# Fitting an antibody to a bacterial DNA repair protein

The starting design is an antibody Fv that sits across the strands and a helical face of its target, a bacterial DNA repair protein.

Target: MNSLKYKGYIARIDFDPEDEIFVGRVVGIKDIIGFHGESAKELRQAFEEAVDHYLASCKELNIKPQKSFSGKFVIRLSPEIHEKVALAAAETHKSLNSWIEDVLRTHVKVT

Starting design: VH: EVQLVESGGDLVKPGGSLKLSCAASGFTFKYYYMSWVRQTPDKRLEWVATIYSSRGRTYYPDSVKGRFTISRDNAKNTLYLQMSSLKSEDSAMYYCARSYYYYSIYFDYWGQGTLVTVSA VL: DIVMTQSPSSLTVTAGEKVTMSCTSSQSLFYYFWGINLLTWYQQKPGQPPKVLIYWGDTRYSGVPDRFTGSGSGTDFTLTISSVQAEDLAVYYCQNTKSRYTTFGGGTKLELK

Here is the predicted structure of the unmutated complex.
Amino acid sequence: MNSLKYKGYIARIDFDPEDEIFVGRVVGIKDIIGFHGESAKELRQAFEEAVDHYLASCKELNIKPQKSFSGKFVIRLSPEIHEKVALAAAETHKSLNSWIEDVLRTHVKVT
Amino acid sequence: EVQLVESGGDLVKPGGSLKLSCAASGFTFKYYYMSWVRQTPDKRLEWVATIYSSRGRTYYPDSVKGRFTISRDNAKNTLYLQMSSLKSEDSAMYYCARSYYYYSIYFDYWGQGTLVTVSA
Amino acid sequence: DIVMTQSPSSLTVTAGEKVTMSCTSSQSLFYYFWGINLLTWYQQKPGQPPKVLIYWGDTRYSGVPDRFTGSGSGTDFTLTISSVQAEDLAVYYCQNTKSRYTTFGGGTKLELK
Repeated sequence: MNSLKYKGYIARIDFDPEDEIFVGRVVGIKDIIGFHGESAKELRQAFEEAVDHYLASCKELNIKPQKSFSGKFVIRLSPEIHEKVALAAAETHKSLNSWIEDVLRTHVKVT
Repeated sequence: EVQLVESGGDLVKPGGSLKLSCAASGFTFKYYYMSWVRQTPDKRLEWVATIYSSRGRTYYPDSVKGRFTISRDNAKNTLYLQMSSLKSEDSAMYYCARSYYYYSIYFDYWGQGTLVTVSA
Repeated sequence: DIVMTQSPSSLTVTAGEKVTMSCTSSQSLFYYFWGINLLTWYQQKPGQPPKVLIYWGDTRYSGVPDRFTGSGSGTDFTLTISSVQAEDLAVYYCQNTKSRYTTFGGGTKLELK
């Protein structure tokens, strides 16, 4: 298994050879949401339970749950490329972020 | 507000049987992995058994495997430990403990314990 | 099985002193997949059950005073009390949580002069 998805959370799966079980972790957040299973079905169920418990605990503690993908990340560009992107965004009456997102959208599969 | 209250500890003879109970309150019991941990007279701590929240799987160290059975009743918020073929080295204070994570099983709340004495 | 060794077995100190105690494991407790050390510290006061102090090697449990500090990584871990209070009289245990077959150290008893 490469990943599991549930309620906007994505988990990565690994095999623990010492305990001979599958171990999962939600990725893209600082909080650690871990789970395990001895079969693919048990692992999926454990993942969904872990996410549901995390969300319920956040609600009970009045804490905003973290999300796996915030839509924020940092890129570093050469000064020349930075200038060209800024000028292109201005020419099309878009923010830097909006222009970059439009370009990225044409290079990723959108389904 | 989390409470774990053990009961059922007693004086028993070697080869005897005993069933411990742990009443839980103040939290959503079915979401937590539950364990028994014992403390022997020399104050050493030994993990005894764990039962998963929803999957019902159980785990034991070799020292008690085959003799002890952990179980839970999520409708009654109660954890059990059925002990059989008791030995003198099973004499200990038995604690009910809860944990949130399977692979990183640390016990964030412990009960007050129930004393089991196995002697002739 | 992962063997946990604590030292010293006991300490006698005066209130206000800084105290350190050691826990070593026979195997590394760093779990790269989660990026944490799978080591927990407990405090057991006389006549009471153990209470969690520090999990994942260095993270204080809610309500634990900041004079308690967990440090170390891999096989070598330390619990430090920066200024010992009278209420810190207890036995301190470390626990390996890397395996579902968890094990405890033998404890370090903290006493006041």

All structures and binding outcomes here are computed, not measured. Antibody residues are marked HC (heavy chain) or LC (light chain) and numbered sequentially along each chain; unmarked residues are the target's.

LC Phe33 and LC Trp34 cover the strands around Val23 and Arg25. On the helical side, HC arginines pair with Glu42 and HC tyrosines lean against His53. Each design modifies the incumbent, the best so far.

## HC p.Arg55His, p.Arg57Ile, p.Tyr102Lys; LC p.Tyr32Arg

Both HC arginines form salt bridges with Glu42, HC Tyr102 touches His36, and LC Tyr32 lacks a steady partner. This design binds better: agree or disagree?

Prediction: Disagree; it's about equal.

HC His55 grazes Glu42, the other replacements make no lasting contact, and HC Tyr101 gains Gly34. The salt bridges seem dispensable here.

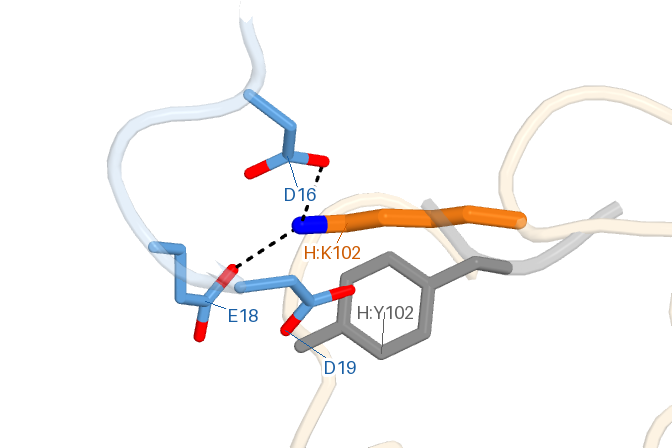
HC p.Tyr102Lys near Asp16, Glu18 and Asp19, with the old side chain gray, the new orange and target residues blue. In every panel, a dashed line is a polar contact in that particular model; the text counts only contacts that most of the models share.

## HC p.Tyr101Phe

HC Tyr101 hydrogen-bonds to the Ile32 backbone. Does phenylalanine make a stronger binder?

Prediction: No, an equivalent one.

The bond disappears and the ring only brushes His53, suggesting the hydroxyl adds little.

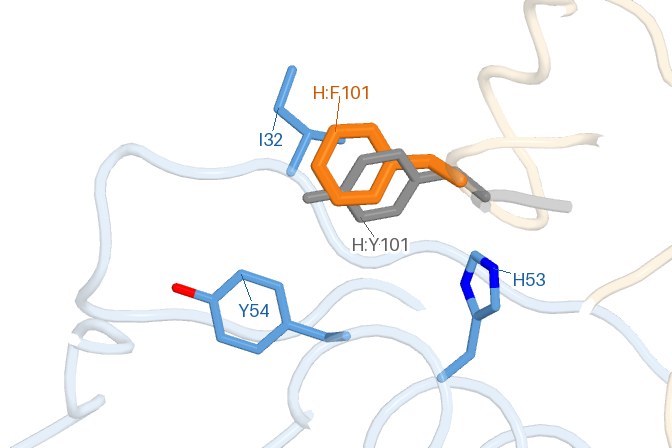
HC p.Tyr101Phe with Ile32, His53 and Tyr54.

## HC p.Arg55Asp, p.Arg57His

Does binding rise when only the arginines paired with Glu42 change?

Prediction: No, it stays flat.

HC Asp55 finds no stable partner. HC His57 rests against Glu42 and hydrogen-bonds to it, perhaps compensating.

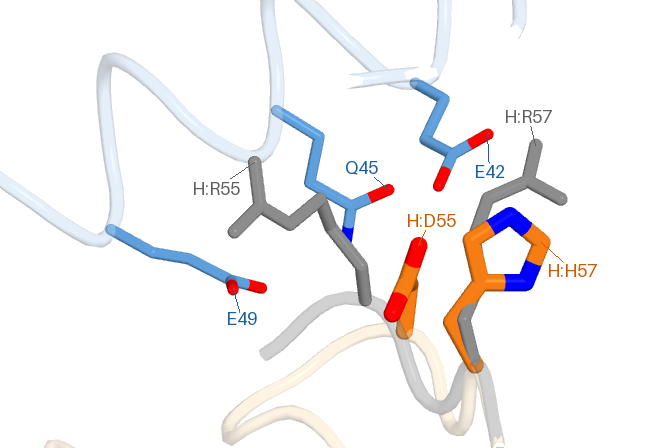
HC p.Arg55Asp and p.Arg57His with Glu42, Gln45 and Glu49.

## HC p.Tyr102Arg

HC Tyr102 lies against His36. Does arginine compromise recognition?

Prediction: No, recognition is unaffected.

A salt bridge to Asp19 replaces the packing, apparently an even trade.

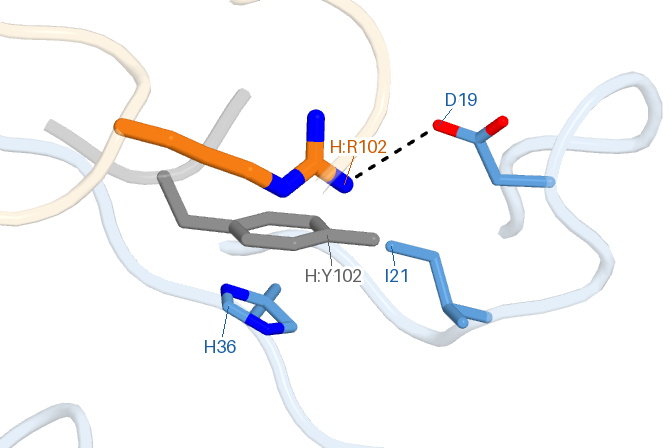
HC p.Tyr102Arg with Asp19, Ile21 and His36.

## LC p.Phe33Leu

LC Phe33 spans Arg12 to Asp14 and Val23 to Arg25. Is binding worse or better with leucine?

Prediction: Neither; it's about the same.

Leucine keeps only Asp14. The contacts don't explain why this is tolerated.

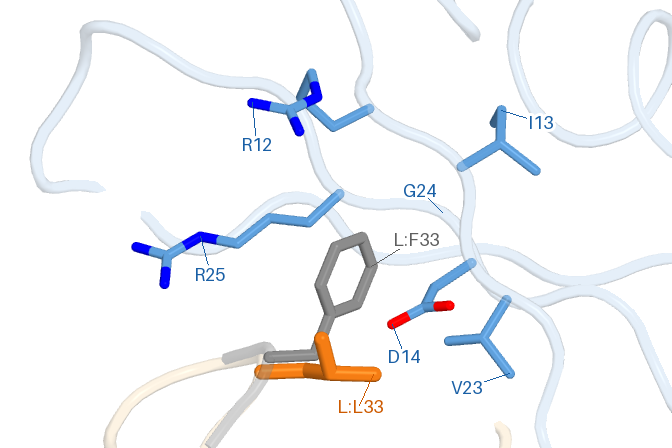
LC p.Phe33Leu with Asp14, Val23 and Arg25.

## HC p.Tyr52Met; LC p.Tyr32Trp

HC Tyr52 skims His36 and Glu42, while LC Tyr32 has no regular contact. This pair improves binding: agree or disagree?

Prediction: Disagree; it roughly matches the incumbent.

HC Met52 settles against His36 and LC Trp32 stays unengaged. HC Tyr103 loses its Asp16 hydrogen bond, possibly cancelling any gain.

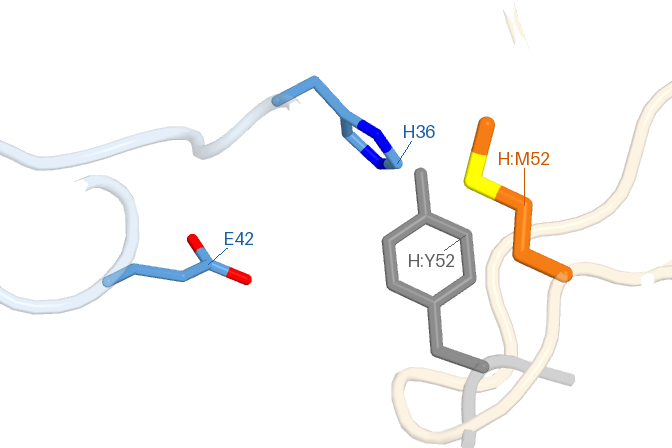
HC p.Tyr52Met with His36 and Glu42.

## HC p.Tyr100Arg

HC Tyr100 rests on His53. Is the arginine design a stronger binder?

Prediction: No, equivalent.

Arginine also lies against His53, its long chain probably standing in for the ring.

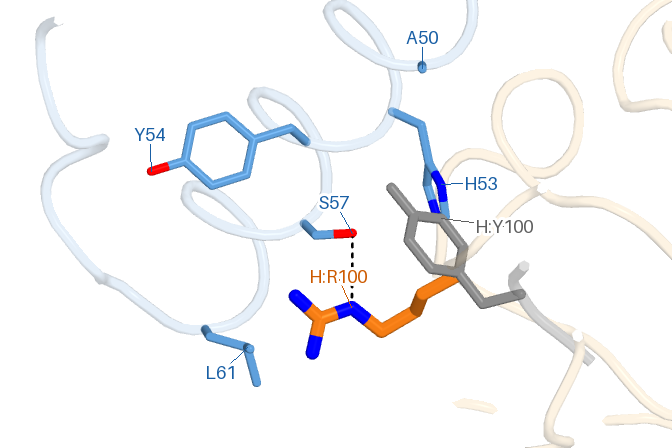
HC p.Tyr100Arg with His53, Tyr54 and Ser57.

## HC p.Tyr100Phe

Does binding rise when that same tyrosine on His53 loses its hydroxyl?

Prediction: No, it stays level.

HC Phe100 hydrogen-bonds to His53 through its own backbone, so tyrosine itself seems unnecessary.

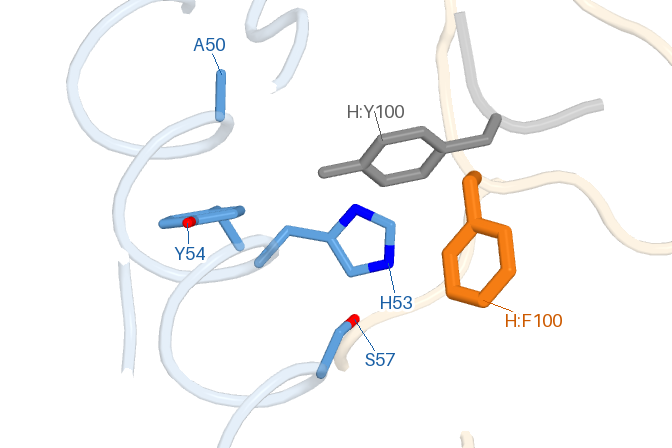
HC p.Tyr100Phe with Ala50, His53 and Ser57.

## HC p.Tyr52Arg

HC Tyr52 scarcely reaches His36 and Glu42. Does arginine compromise recognition?

Prediction: No, recognition improves. This becomes the incumbent.

HC Arg52 forms salt bridges with Glu42 and Glu49 and touches Ala46. Its charge plausibly suits this acidic helix better than neutral tyrosine or methionine. The pose also shifts: HC Tyr32 bonds to Glu60, HC Tyr33 bonds to Glu49, and HC Tyr103 loses its Asp16 bond.

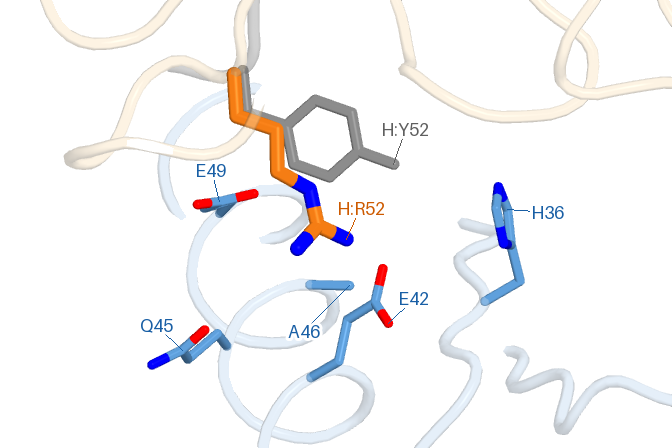
HC p.Tyr52Arg with Glu42, Ala46 and Glu49.

## HC p.Tyr32Ser; LC p.Trp56Leu

HC Tyr32 touches His53 and hydrogen-bonds to Glu60; LC Trp56 covers Ile32. Is binding worse or better with smaller residues?

Prediction: Worse.

No reliable pose emerges, so the new contacts are unknown. Lost aromatic packing could matter, but neither change is isolated.

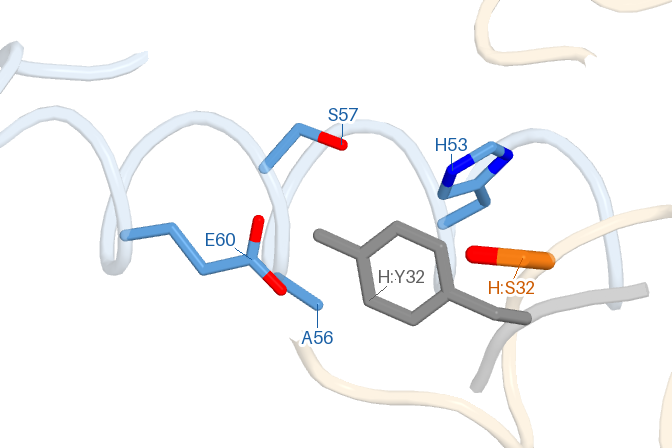
HC p.Tyr32Ser with His53, Ser57 and Glu60.

## HC p.Ser54Thr; LC p.Trp34Tyr

HC Ser54 hydrogen-bonds to Glu49. LC Trp34 bonds to the Gly24 backbone and covers Arg25, Ile32, Gly34 and Phe35. This design beats the incumbent: agree or disagree?

Prediction: Agree, it binds better. Both changes carry forward.

HC Thr54 holds Glu49 through backbone and side chain. LC Tyr34 keeps most of the packing and bonds to the Gly24 and Phe35 backbones, fitting a hydroxyl's ability to both donate and accept. HC Arg52 and HC Tyr101 gain bonds to His36. Either change could be responsible.

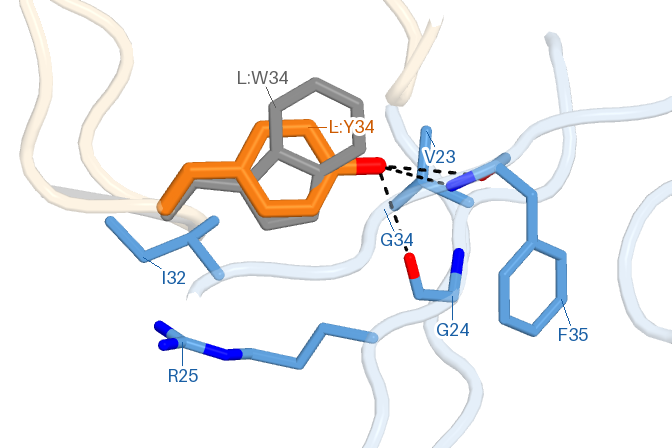
LC p.Trp34Tyr with Gly24, Arg25 and Phe35.

## HC p.Arg55Ser

HC Arg55 now leans on Gln45. Does binding rise with serine?

Prediction: Yes, it rises, and the change is kept.

HC Ser55 retains Gln45 and adds backbone and side-chain hydrogen bonds to Glu49. A small, neutral donor likely fits well beside this carboxylate. HC Arg52 loses its salt bridges but bonds further to His36, so its value may go beyond charge.

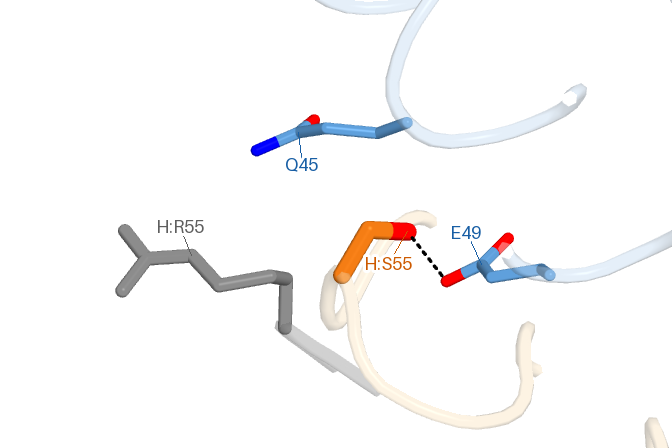
HC p.Arg55Ser with Gln45 and Glu49.

## HC p.Tyr31Asn, p.Arg98His; LC p.Tyr34Trp, p.Arg100His

HC Tyr31 touches Asp52 and Ala56, and HC Arg98 pairs with Glu60. LC Tyr34 bonds to Gly24 and Phe35, while LC Arg100 holds Glu38 and the Asp19 backbone. Do these changes compromise recognition?

Prediction: Yes, severely.

HC Asn31 keeps Ala56, HC His98 disengages, LC Trp34 lacks the Phe35 bond, and LC His100 only hydrogen-bonds to Glu38. Histidine is mostly neutral, so lost salt bridges are a plausible cause, though HC Thr54 also loses a Glu49 bond and the effects cannot be separated.

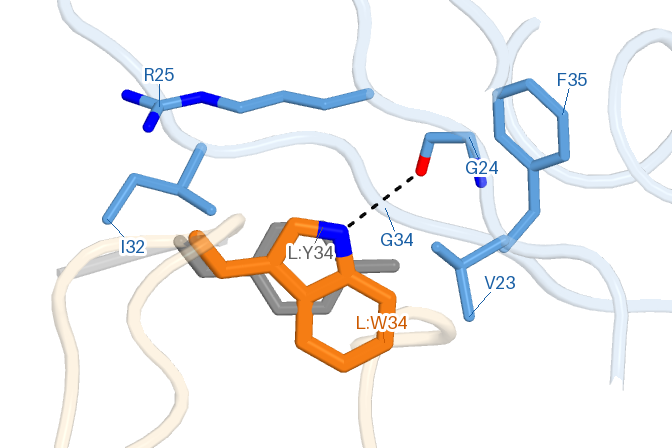
LC p.Tyr34Trp with Gly24, Arg25 and Phe35.

## HC p.Tyr103Phe

HC Tyr103 bonds to Asp19, touches Ile21, Val23 and His36, and pairs backbones with Gly34. Is binding worse or better with phenylalanine?

Prediction: Neither; it's essentially unchanged.

The Asp19 bond goes, but ring packing and backbone pairing persist and probably matter more.

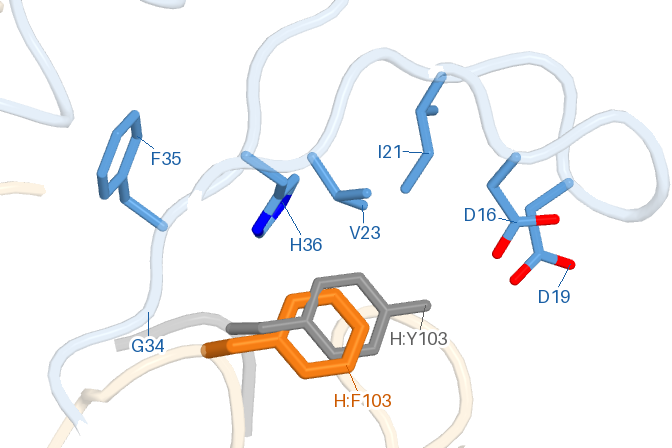
HC p.Tyr103Phe with Asp19, Gly34 and His36.

## LC p.Tyr31Lys, p.Trp56Ile

LC Tyr31 hydrogen-bonds to Asp16, and LC Trp56 sits on Ile32. This pair strengthens binding: agree or disagree?

Prediction: Disagree; it's about equal.

LC Lys31 forms salt bridges with Asp16 and Asp19. LC Ile56 lets go of Ile32, which HC Tyr103 and LC Ile36 now cover. Gains and losses appear to balance.

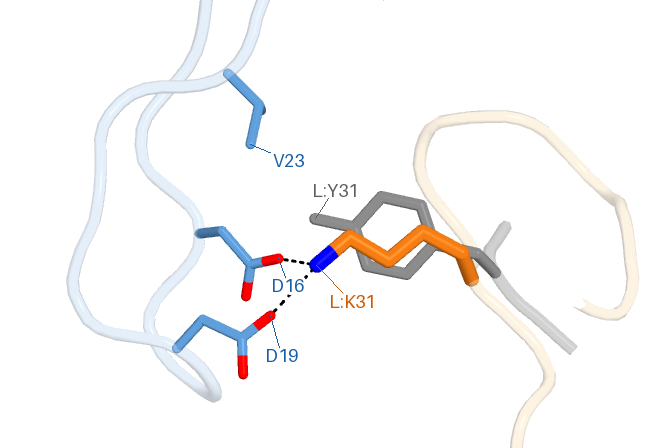
LC p.Tyr31Lys with Asp16, Asp19 and Val23.

## HC p.Arg52Asn, p.Ser53Tyr, p.Tyr100Leu; LC p.Tyr31Trp

HC Arg52 bonds to His36, HC Ser53 grazes Glu49, HC Tyr100 touches His53 and Ser57, and LC Tyr31 holds Asp16. Is this design stronger than the incumbent?

Prediction: No, far weaker.

The pose is too uncertain to read. Losing HC Arg52 is a reasonable suspect given its earlier benefit, but any of the changes may contribute.

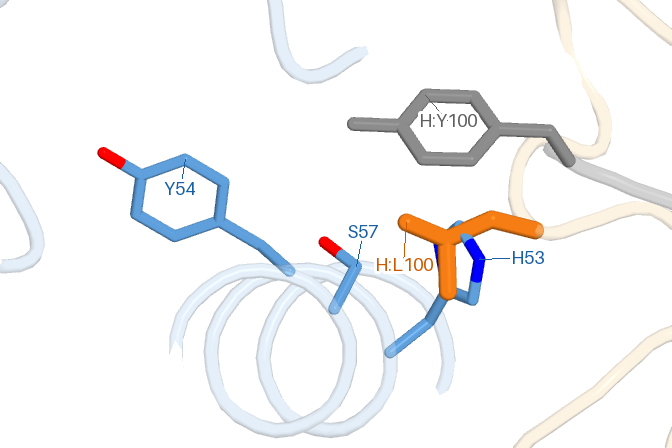
HC p.Tyr100Leu, overlaid on the incumbent's pose, with His53, Tyr54 and Ser57.

## HC p.Tyr31Ser, p.Ser99Leu, p.Tyr101Phe, p.Tyr102Pro

HC Tyr31 touches Asp52 and Ala56, and HC Tyr102 touches Ile33. HC Ser99 and HC Tyr101 brush His53, the latter also His36. Does binding rise after these changes?

Prediction: Yes, it rises. All four are kept.

HC Phe101 lies on Ile32 and Gly34, and HC Pro102 tucks against Ala50 and His53. HC Ser31 and HC Leu99 make only glancing contacts. Nonpolar packing and a proline-stiffened loop may help, but the credit belongs to the group; HC p.Tyr101Phe alone was neutral in the starting design.

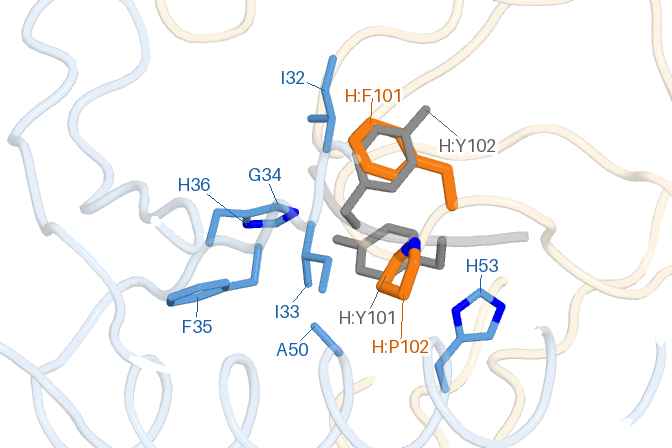
HC p.Tyr101Phe and p.Tyr102Pro with Ile32, Gly34, Ala50 and His53.

## What this target wants

That last design is the best overall, with a confidently modelled interface and far better predicted binding than the start. It carries HC p.Tyr31Ser, p.Tyr52Arg, p.Ser54Thr, p.Arg55Ser, p.Ser99Leu, p.Tyr101Phe and p.Tyr102Pro, plus LC p.Trp34Tyr.

Final design: VH: EVQLVESGGDLVKPGGSLKLSCAASGFTFKSYYMSWVRQTPDKRLEWVATIRSTSGRTYYPDSVKGRFTISRDNAKNTLYLQMSSLKSEDSAMYYCARLYFPYSIYFDYWGQGTLVTVSA VL: DIVMTQSPSSLTVTAGEKVTMSCTSSQSLFYYFYGINLLTWYQQKPGQPPKVLIYWGDTRYSGVPDRFTGSGSGTDFTLTISSVQAEDLAVYYCQNTKSRYTTFGGGTKLELK

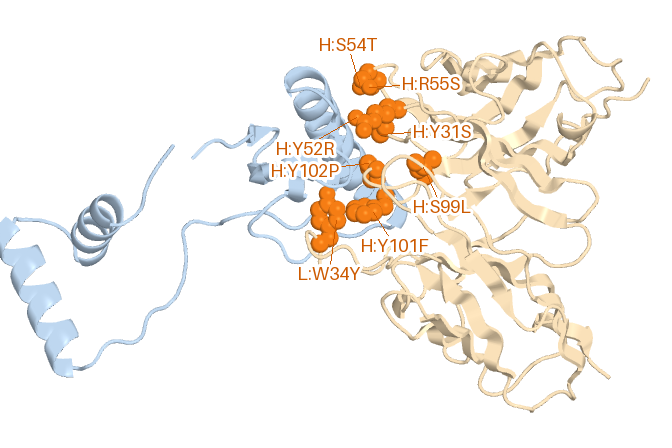
The final complex, with the target pale blue, the binder pale orange and changed side chains as orange spheres.

The predictions favor small hydrogen-bond donors around Glu49, supplied by HC Thr54 and HC Ser55, with HC Arg52 reaching His36. Over the strands they favor aromatic rings: LC Tyr34, HC Phe101 and HC Tyr103, whose hydroxyl looks optional. Beside His53, the favored design places compact HC Pro102 and aromatic HC Tyr32, while HC Arg98 and LC Arg100 pair with Glu60 and Glu38.

The predictions argue against replacing those three arginines or shrinking HC Tyr32, although each setback involves several changes. They also give little reason to chase charge alone: new salt bridges to Asp16 or Asp19 leave modelled binding about where it was.